A serine at the start of a helix marked the site on the carrier domain of tyrocidine synthase 2 from Brevibacillus parabrevis. In such domains, this residue bears the phosphopantetheine arm that holds the growing peptide.

Target sequence: APTTELEQKLVAIWEQILGVSPIGIQDHFFTLGGHSLKAIQLISRIQKECQADVPLRVLFEQPTIQALAAYVEGGE

Starting antibody Fv: VH: EVQLVQSGAEVKKPGSSVKVSCKASGGTFSDYLISWVRQAPGQGLEWMGVIIPPFGTSNYAQKFQGRVTITADESTSTAYMELSSLRSEDTAVYYCARGTEGPLALLYWGQGTLVTVSS VL: NFMLTQPHSVSESPGKTVTISCTRSSGNIKSMIVQWYQQRPGSAPTTVIYEDNKRPSGVPDRFSGSIDSSSNSASLTISGLKTEDEADYYCQSIDFSVNYMVFGGGTKLTVL

The two are predicted to dock like this:
């Protein structure tokens, strides 16, 4: 379950992009139907809505909301 | 410093194919998207497609689907664009371009490769 | 799918300010991430603005970018115009429904 405001925002973004719900913070983007263009769309949404630049490699290596939230909040 | 160096100009006959190379120097090749953009004489920029190395996939503009193949060789840090069934309308300068670790923008451009298609 | 519309040409005197518009034909600009490229005659494009309003290293701060949700458009503003700014300028964004990248038609800037 999402435990932070950022995690809740990311859940909403993922549900919109992937067209599925509910989404858990440890679910894998690519298992839920994510692919390369949807991954880029996700990074675009994060930049616009969270003002954070996420490298594509971060999503590829750690494809969960929990990991993305930690990256965005840690500034890494 | 990142540089993208493309292969030289080519003259082709209608119905043939062309393969343009784009060699990256400086920095890691496999972490970046490589796009191909062309420009016909006196015209604007037109996106052709992209290779997305972390996923091992390429995506193409609808206009070029079926005629373009974009590949990469990580060991030589070289991307390739092959366009088949050439027509006179394919006469253009072809550019490769690369972003940063993020995929949203093109920041580095190759010098361009003129491909002339004439009978 | 959408198109990006730019004026065909603009002109302005050295030292003055020019704004080049980039209008989205359909859909909501709020989801757009906009880049601007400069292309001098005979040269490859170079990037002057990325992610709406960021400048790459080496681009002077007289180049700025902005988004206007009410007009569904982006703008490139060049202040203190110099003759070296004479070039073609292209806006670009991303269309996830059809094509990955969408370019505007380009604007020829003349500095006189």

All structures were computed, and every verdict on binding came from prediction rather than measurement. Residues are numbered sequentially along each chain; the binder's carry VH or VL, and unprefixed ones are the target's. The starting design was the first incumbent, the best design so far, on which each trial was built.

Next to the incumbent, the VH Pro54Ile variant was predicted to bind better, and it took over. The proline in CDR-H2 had only grazed the target's Leu56 and Phe60, whereas isoleucine packed against both and against Arg57. VH Ser30 also gained a hydrogen bond to Arg57. The branched side chain probably reached nonpolar surface that the compact ring had left uncovered.

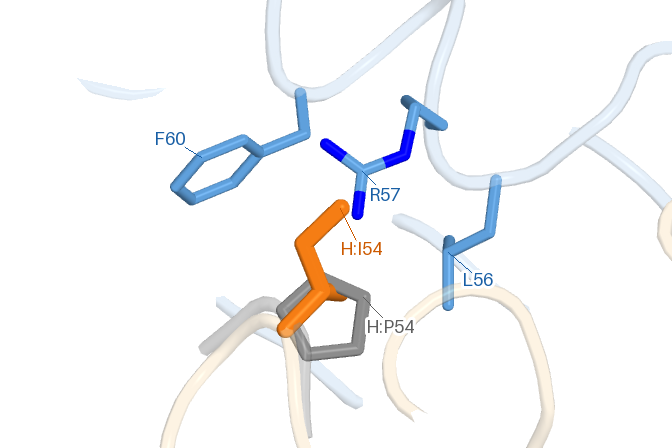
VH Pro54Ile, with the old side chain gray, the new one orange, and target residues Leu56, Arg57 and Phe60 blue. The close-ups each come from a single predicted structure, whose polar contacts are dashed; only those that persist from model to model count as bonds in the text.

Relative to the incumbent, VH Ser30Arg + VL Ile33Asn gave a roughly equivalent predicted binder and was not kept. The arginine in CDR-H1 gave up the serine's hydrogen bond to Arg57 and found no lasting partner. In CDR-L1, isoleucine had rested on Ser44, Gln47 and Lys48, while asparagine merely brushed the latter two. The salt bridge from VL Lys54 to Asp53 also disappeared, but new VH packing on Ser36, Ile40 and Gln47 may have offset these losses.

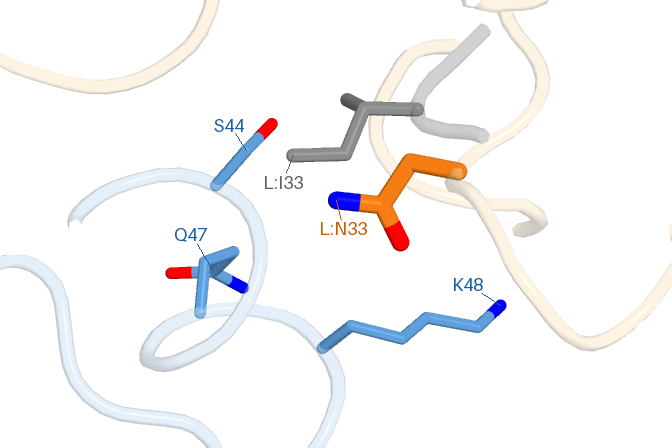
VL Ile33Asn beside target Ser44, Gln47 and Lys48.

Built from the same incumbent, VH Gly102Asn + VL Lys30Gly was the stronger binder in the prediction, and both swaps were carried forward. In CDR-H3, glycine had skimmed Val54, and asparagine extended that light contact to Ile43, Asp53 and Pro55. VL position 30 kept its backbone hydrogen bond to Lys48 while shedding a positive charge near that lysine. Elsewhere, VH packing on Ser36 and Ile40 grew as VL Ile33 left Ser44 and Gln47. Neither swap could be credited alone.

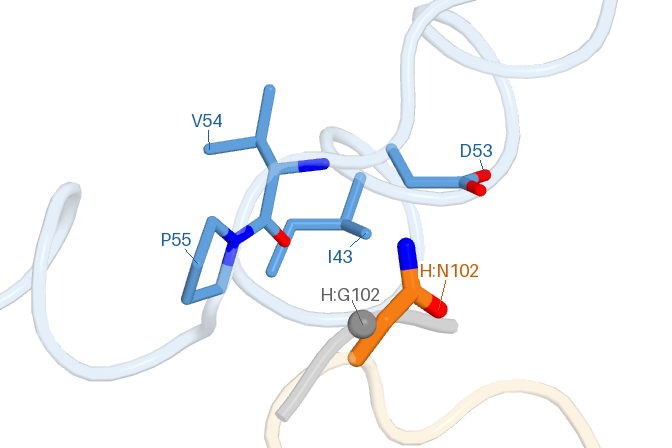
VH Gly102Asn beside target Ile43, Asp53, Val54 and Pro55.

After VH Thr57Ser, the predicted affinity was slightly lower, and the incumbent stayed. Both versions of this CDR-H2 residue hydrogen-bonded to Ser36, the serine that marked the site. Removing the methyl group coincided with lost VH packing on Ser36, Ile40 and Gln47, perhaps reflecting a small shift in fit.

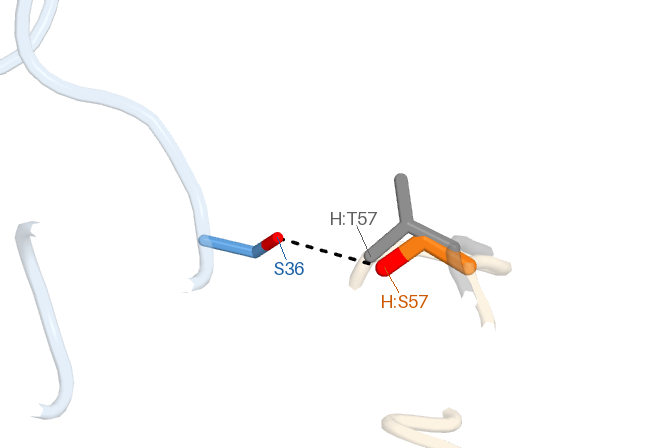
VH Thr57Ser beside target Ser36.

The VH Phe55Leu variant was computed to bind less strongly than the incumbent and was dropped. The CDR-H2 ring had lain against the target's Phe30, Ser36, Ala39, Leu56 and Phe60. Leucine no longer reached Ala39 or Leu56, and the hydrogen bond to Ser36 passed from VH Thr57 to VH Asn59. This nonpolar patch apparently suited a broad aromatic face better than a smaller aliphatic group.

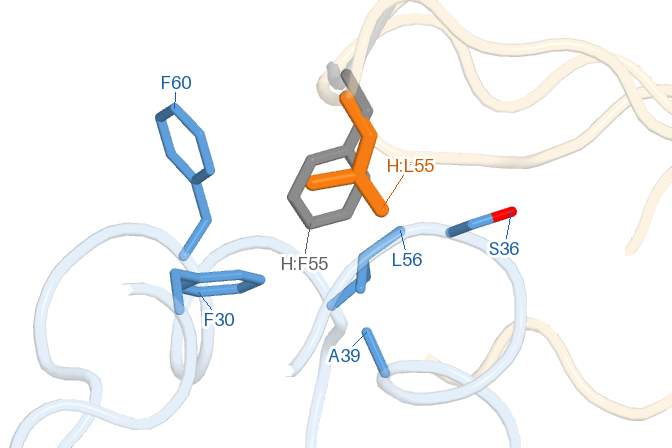
VH Phe55Leu among target Phe30, Ser36, Ala39, Leu56 and Phe60.

When VL Lys54His was modeled, the complex was destabilized, so the lysine was retained. From CDR-L2 it had formed a salt bridge with Asp53, whereas histidine made no persistent contact. Shorter and mostly neutral, histidine was probably a poor partner for that carboxylate, which also lay near the like charge of VL Glu51.

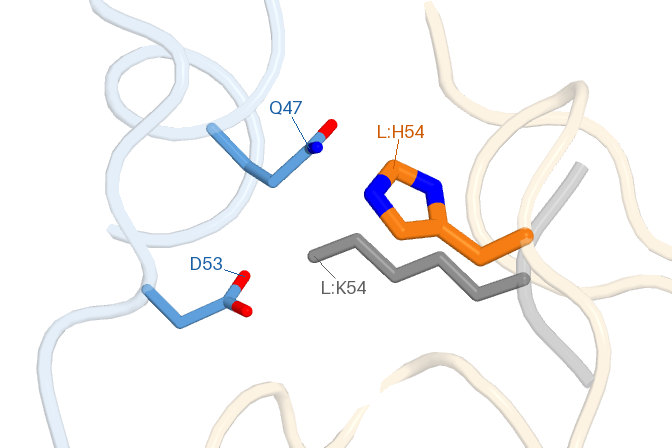
VL Lys54His with target Gln47 and Asp53.

Compared with the incumbent, the VL Met32Asn variant was predicted to bind slightly better, and it was adopted. The CDR-L1 methionine had made glancing contact with Ser44 and Lys48, and asparagine kept only the touch on Lys48. A small polar residue may have suited this polar margin, but the contacts did not explain the gain.

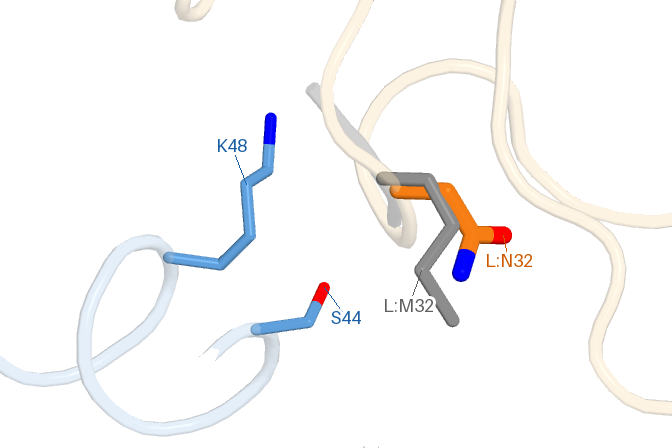
VL Met32Asn with target Ser44 and Lys48.

VL Ile94Phe made a binder about equivalent to the incumbent by computation, and was set aside. The CDR-L3 isoleucine had scarcely met Ser44, and phenylalanine found no regular contact. Among the changes elsewhere, VL Tyr100 replaced VL Phe96 against Leu37. The swapped position seemed to contribute little directly.

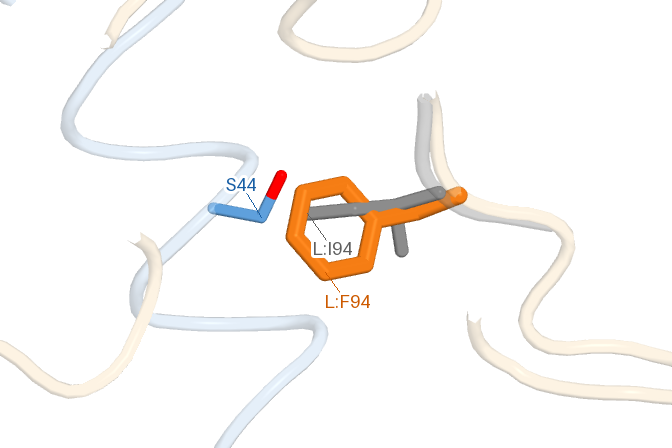
VL Ile94Phe with target Ser44.

Derived from the incumbent, VH Pro103Asn was the weaker predicted binder and went no further. The CDR-H3 proline had sat against Ile40 and Ile43, while asparagine only brushed Ile40 and Leu56. Placing an amide against these hydrocarbon side chains, and perhaps loosening the loop, seemed to cost more than new hydrogen bonds elsewhere to Asp53 and Gln47 repaid.

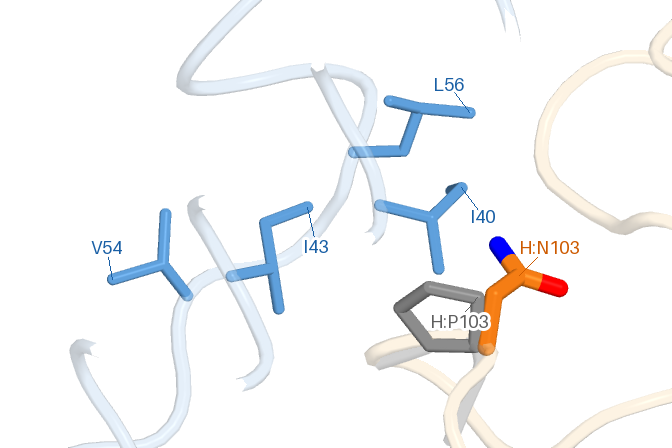
VH Pro103Asn with target Ile40, Ile43, Val54 and Leu56.

After VH Thr57Ser, now on the incumbent carrying VL Asn32, the computed affinity was about the same, and threonine remained. The hydrogen bond to Ser36 again survived, this time with no packing lost. Together, the two trials suggested that either hydroxyl could serve and that the methyl group added little.

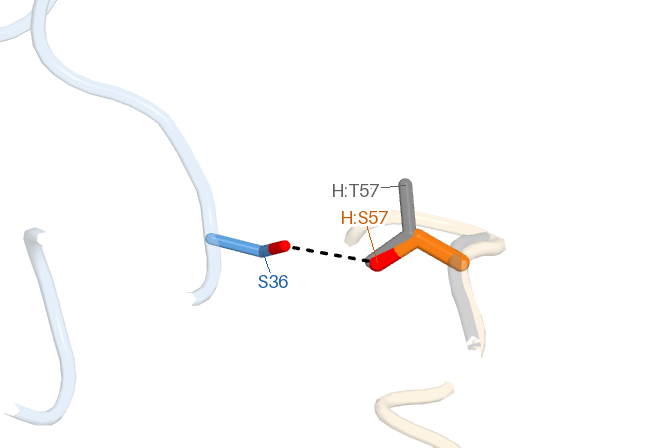
VH Thr57Ser with target Ser36.

The VL Phe96Leu variant was predicted to bind far less strongly than the incumbent and was discarded. The CDR-L3 phenylalanine had spanned Leu37, Ile40, Gln41 and Ser44, along successive turns of a target helix. Leucine held only Gln41, and VH contacts with Ser36 and Ile43 were lost too. The ring probably both covered the helix face and steadied the whole Fv upon it.

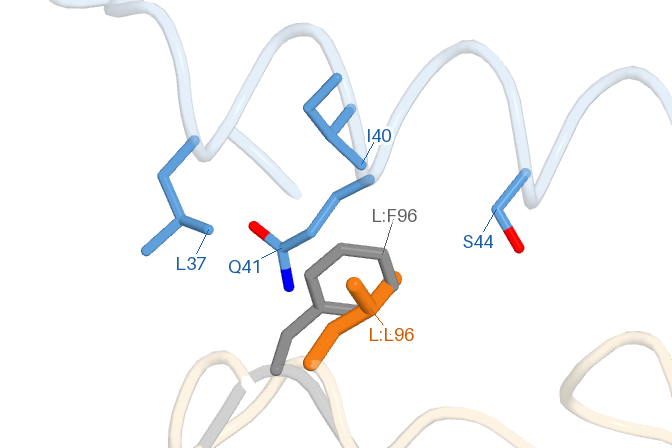
VL Phe96Leu beside target Leu37, Ile40, Gln41 and Ser44.

With VH Ile54Phe, the modeled complex was destabilized, and the incumbent stood. Where isoleucine had engaged Leu56, Arg57 and Phe60, the ring met only Phe60. VH Asp31 lost its salt bridge to Arg57, and VH Phe55 withdrew from Ala39 and Leu56. Since proline had also fared worse than isoleucine, this position appeared to need reach without excess bulk.

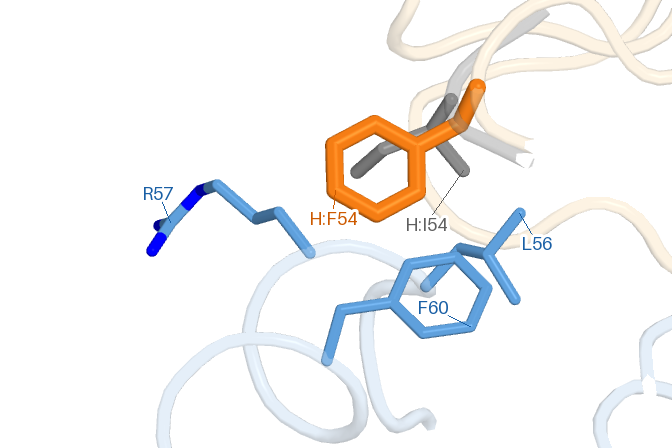
VH Ile54Phe beside target Leu56, Arg57 and Phe60.

Next to the incumbent, VH Thr57Ser + VL Ile33Asn was expected to bind worse and was not kept. The serine preserved the bond to Ser36, while the asparagine traded packing on Gln47 and Lys48 for a hydrogen bond to Gln47. VH Leu33, VH Ile52 and VH Leu104 lost contact with Ile40, Ser36 and Ile43, respectively. Each swap had appeared in a neutral trial, so the cost may have depended on their combination or background.

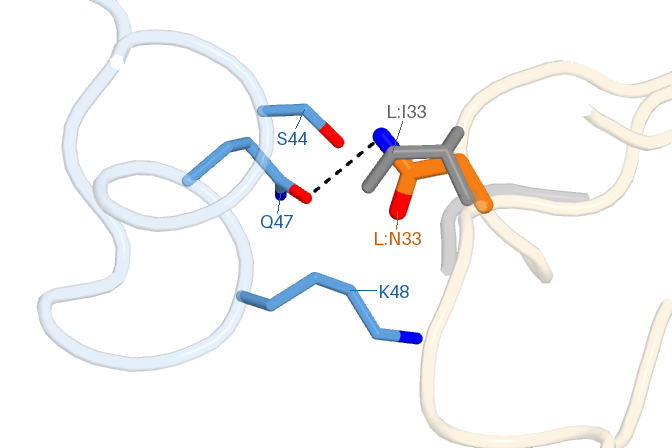
VL Ile33Asn with target Ser44, Gln47 and Lys48.

Relative to the incumbent, VL Ile33Leu + VL Phe96Ser made a far poorer predicted binder and was rejected. Leucine maintained the isoleucine's packing on Gln47 and Lys48. Serine, however, replaced the ring's whole spread along the helix with a backbone hydrogen bond to Gln41. The missing ring was the likelier cause, given VL Phe96Leu, although this trial did not separate the swaps.

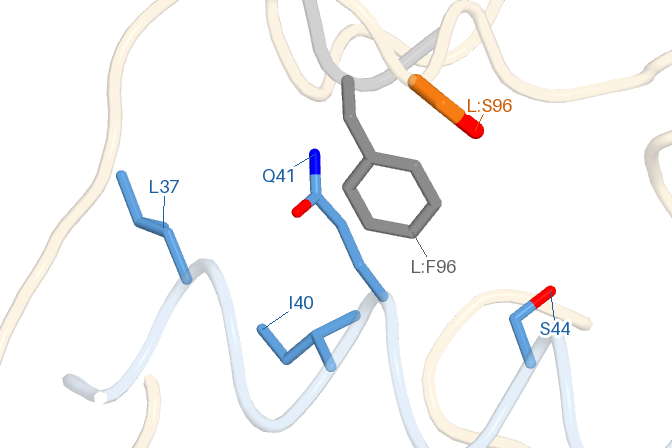
VL Phe96Ser beside target Leu37, Ile40, Gln41 and Ser44.

The best design overall carried VH Pro54Ile + VH Gly102Asn + VL Lys30Gly + VL Met32Asn. It was predicted to bind far better than the start, with moderate confidence in the modeled interface.

Final sequence: VH: EVQLVQSGAEVKKPGSSVKVSCKASGGTFSDYLISWVRQAPGQGLEWMGVIIPIFGTSNYAQKFQGRVTITADESTSTAYMELSSLRSEDTAVYYCARGTENPLALLYWGQGTLVTVSS VL: NFMLTQPHSVSESPGKTVTISCTRSSGNIGSNIVQWYQQRPGSAPTTVIYEDNKRPSGVPDRFSGSIDSSSNSASLTISGLKTEDEADYYCQSIDFSVNYMVFGGGTKLTVL

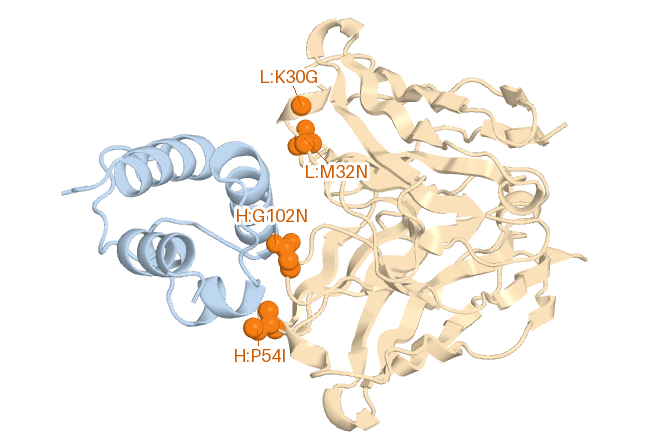
The final complex, with the target pale blue, the binder pale orange, and side chains that differ from the start as orange spheres.

For this target, the predictions favored closely fitted nonpolar side chains: phenylalanine at VL 96 along the helix from Leu37 to Ser44, phenylalanine at VH 55 against Phe30 and Phe60, isoleucine at VH 54 against Leu56, Arg57 and Phe60, and proline at VH 103 on Ile40 and Ile43. Around these, the preferred design offered a hydroxyl at VH 57 to Ser36 and lysine at VL 54 to Asp53. VH Asp31 and VL Asp52 paired with Arg57 and Lys48, though neither was varied. The predictions weighed against shrinking either ring, above all at VL 96, and against an aromatic at VH 54, an amide at VH 103, or leaving Asp53 without its positive partner.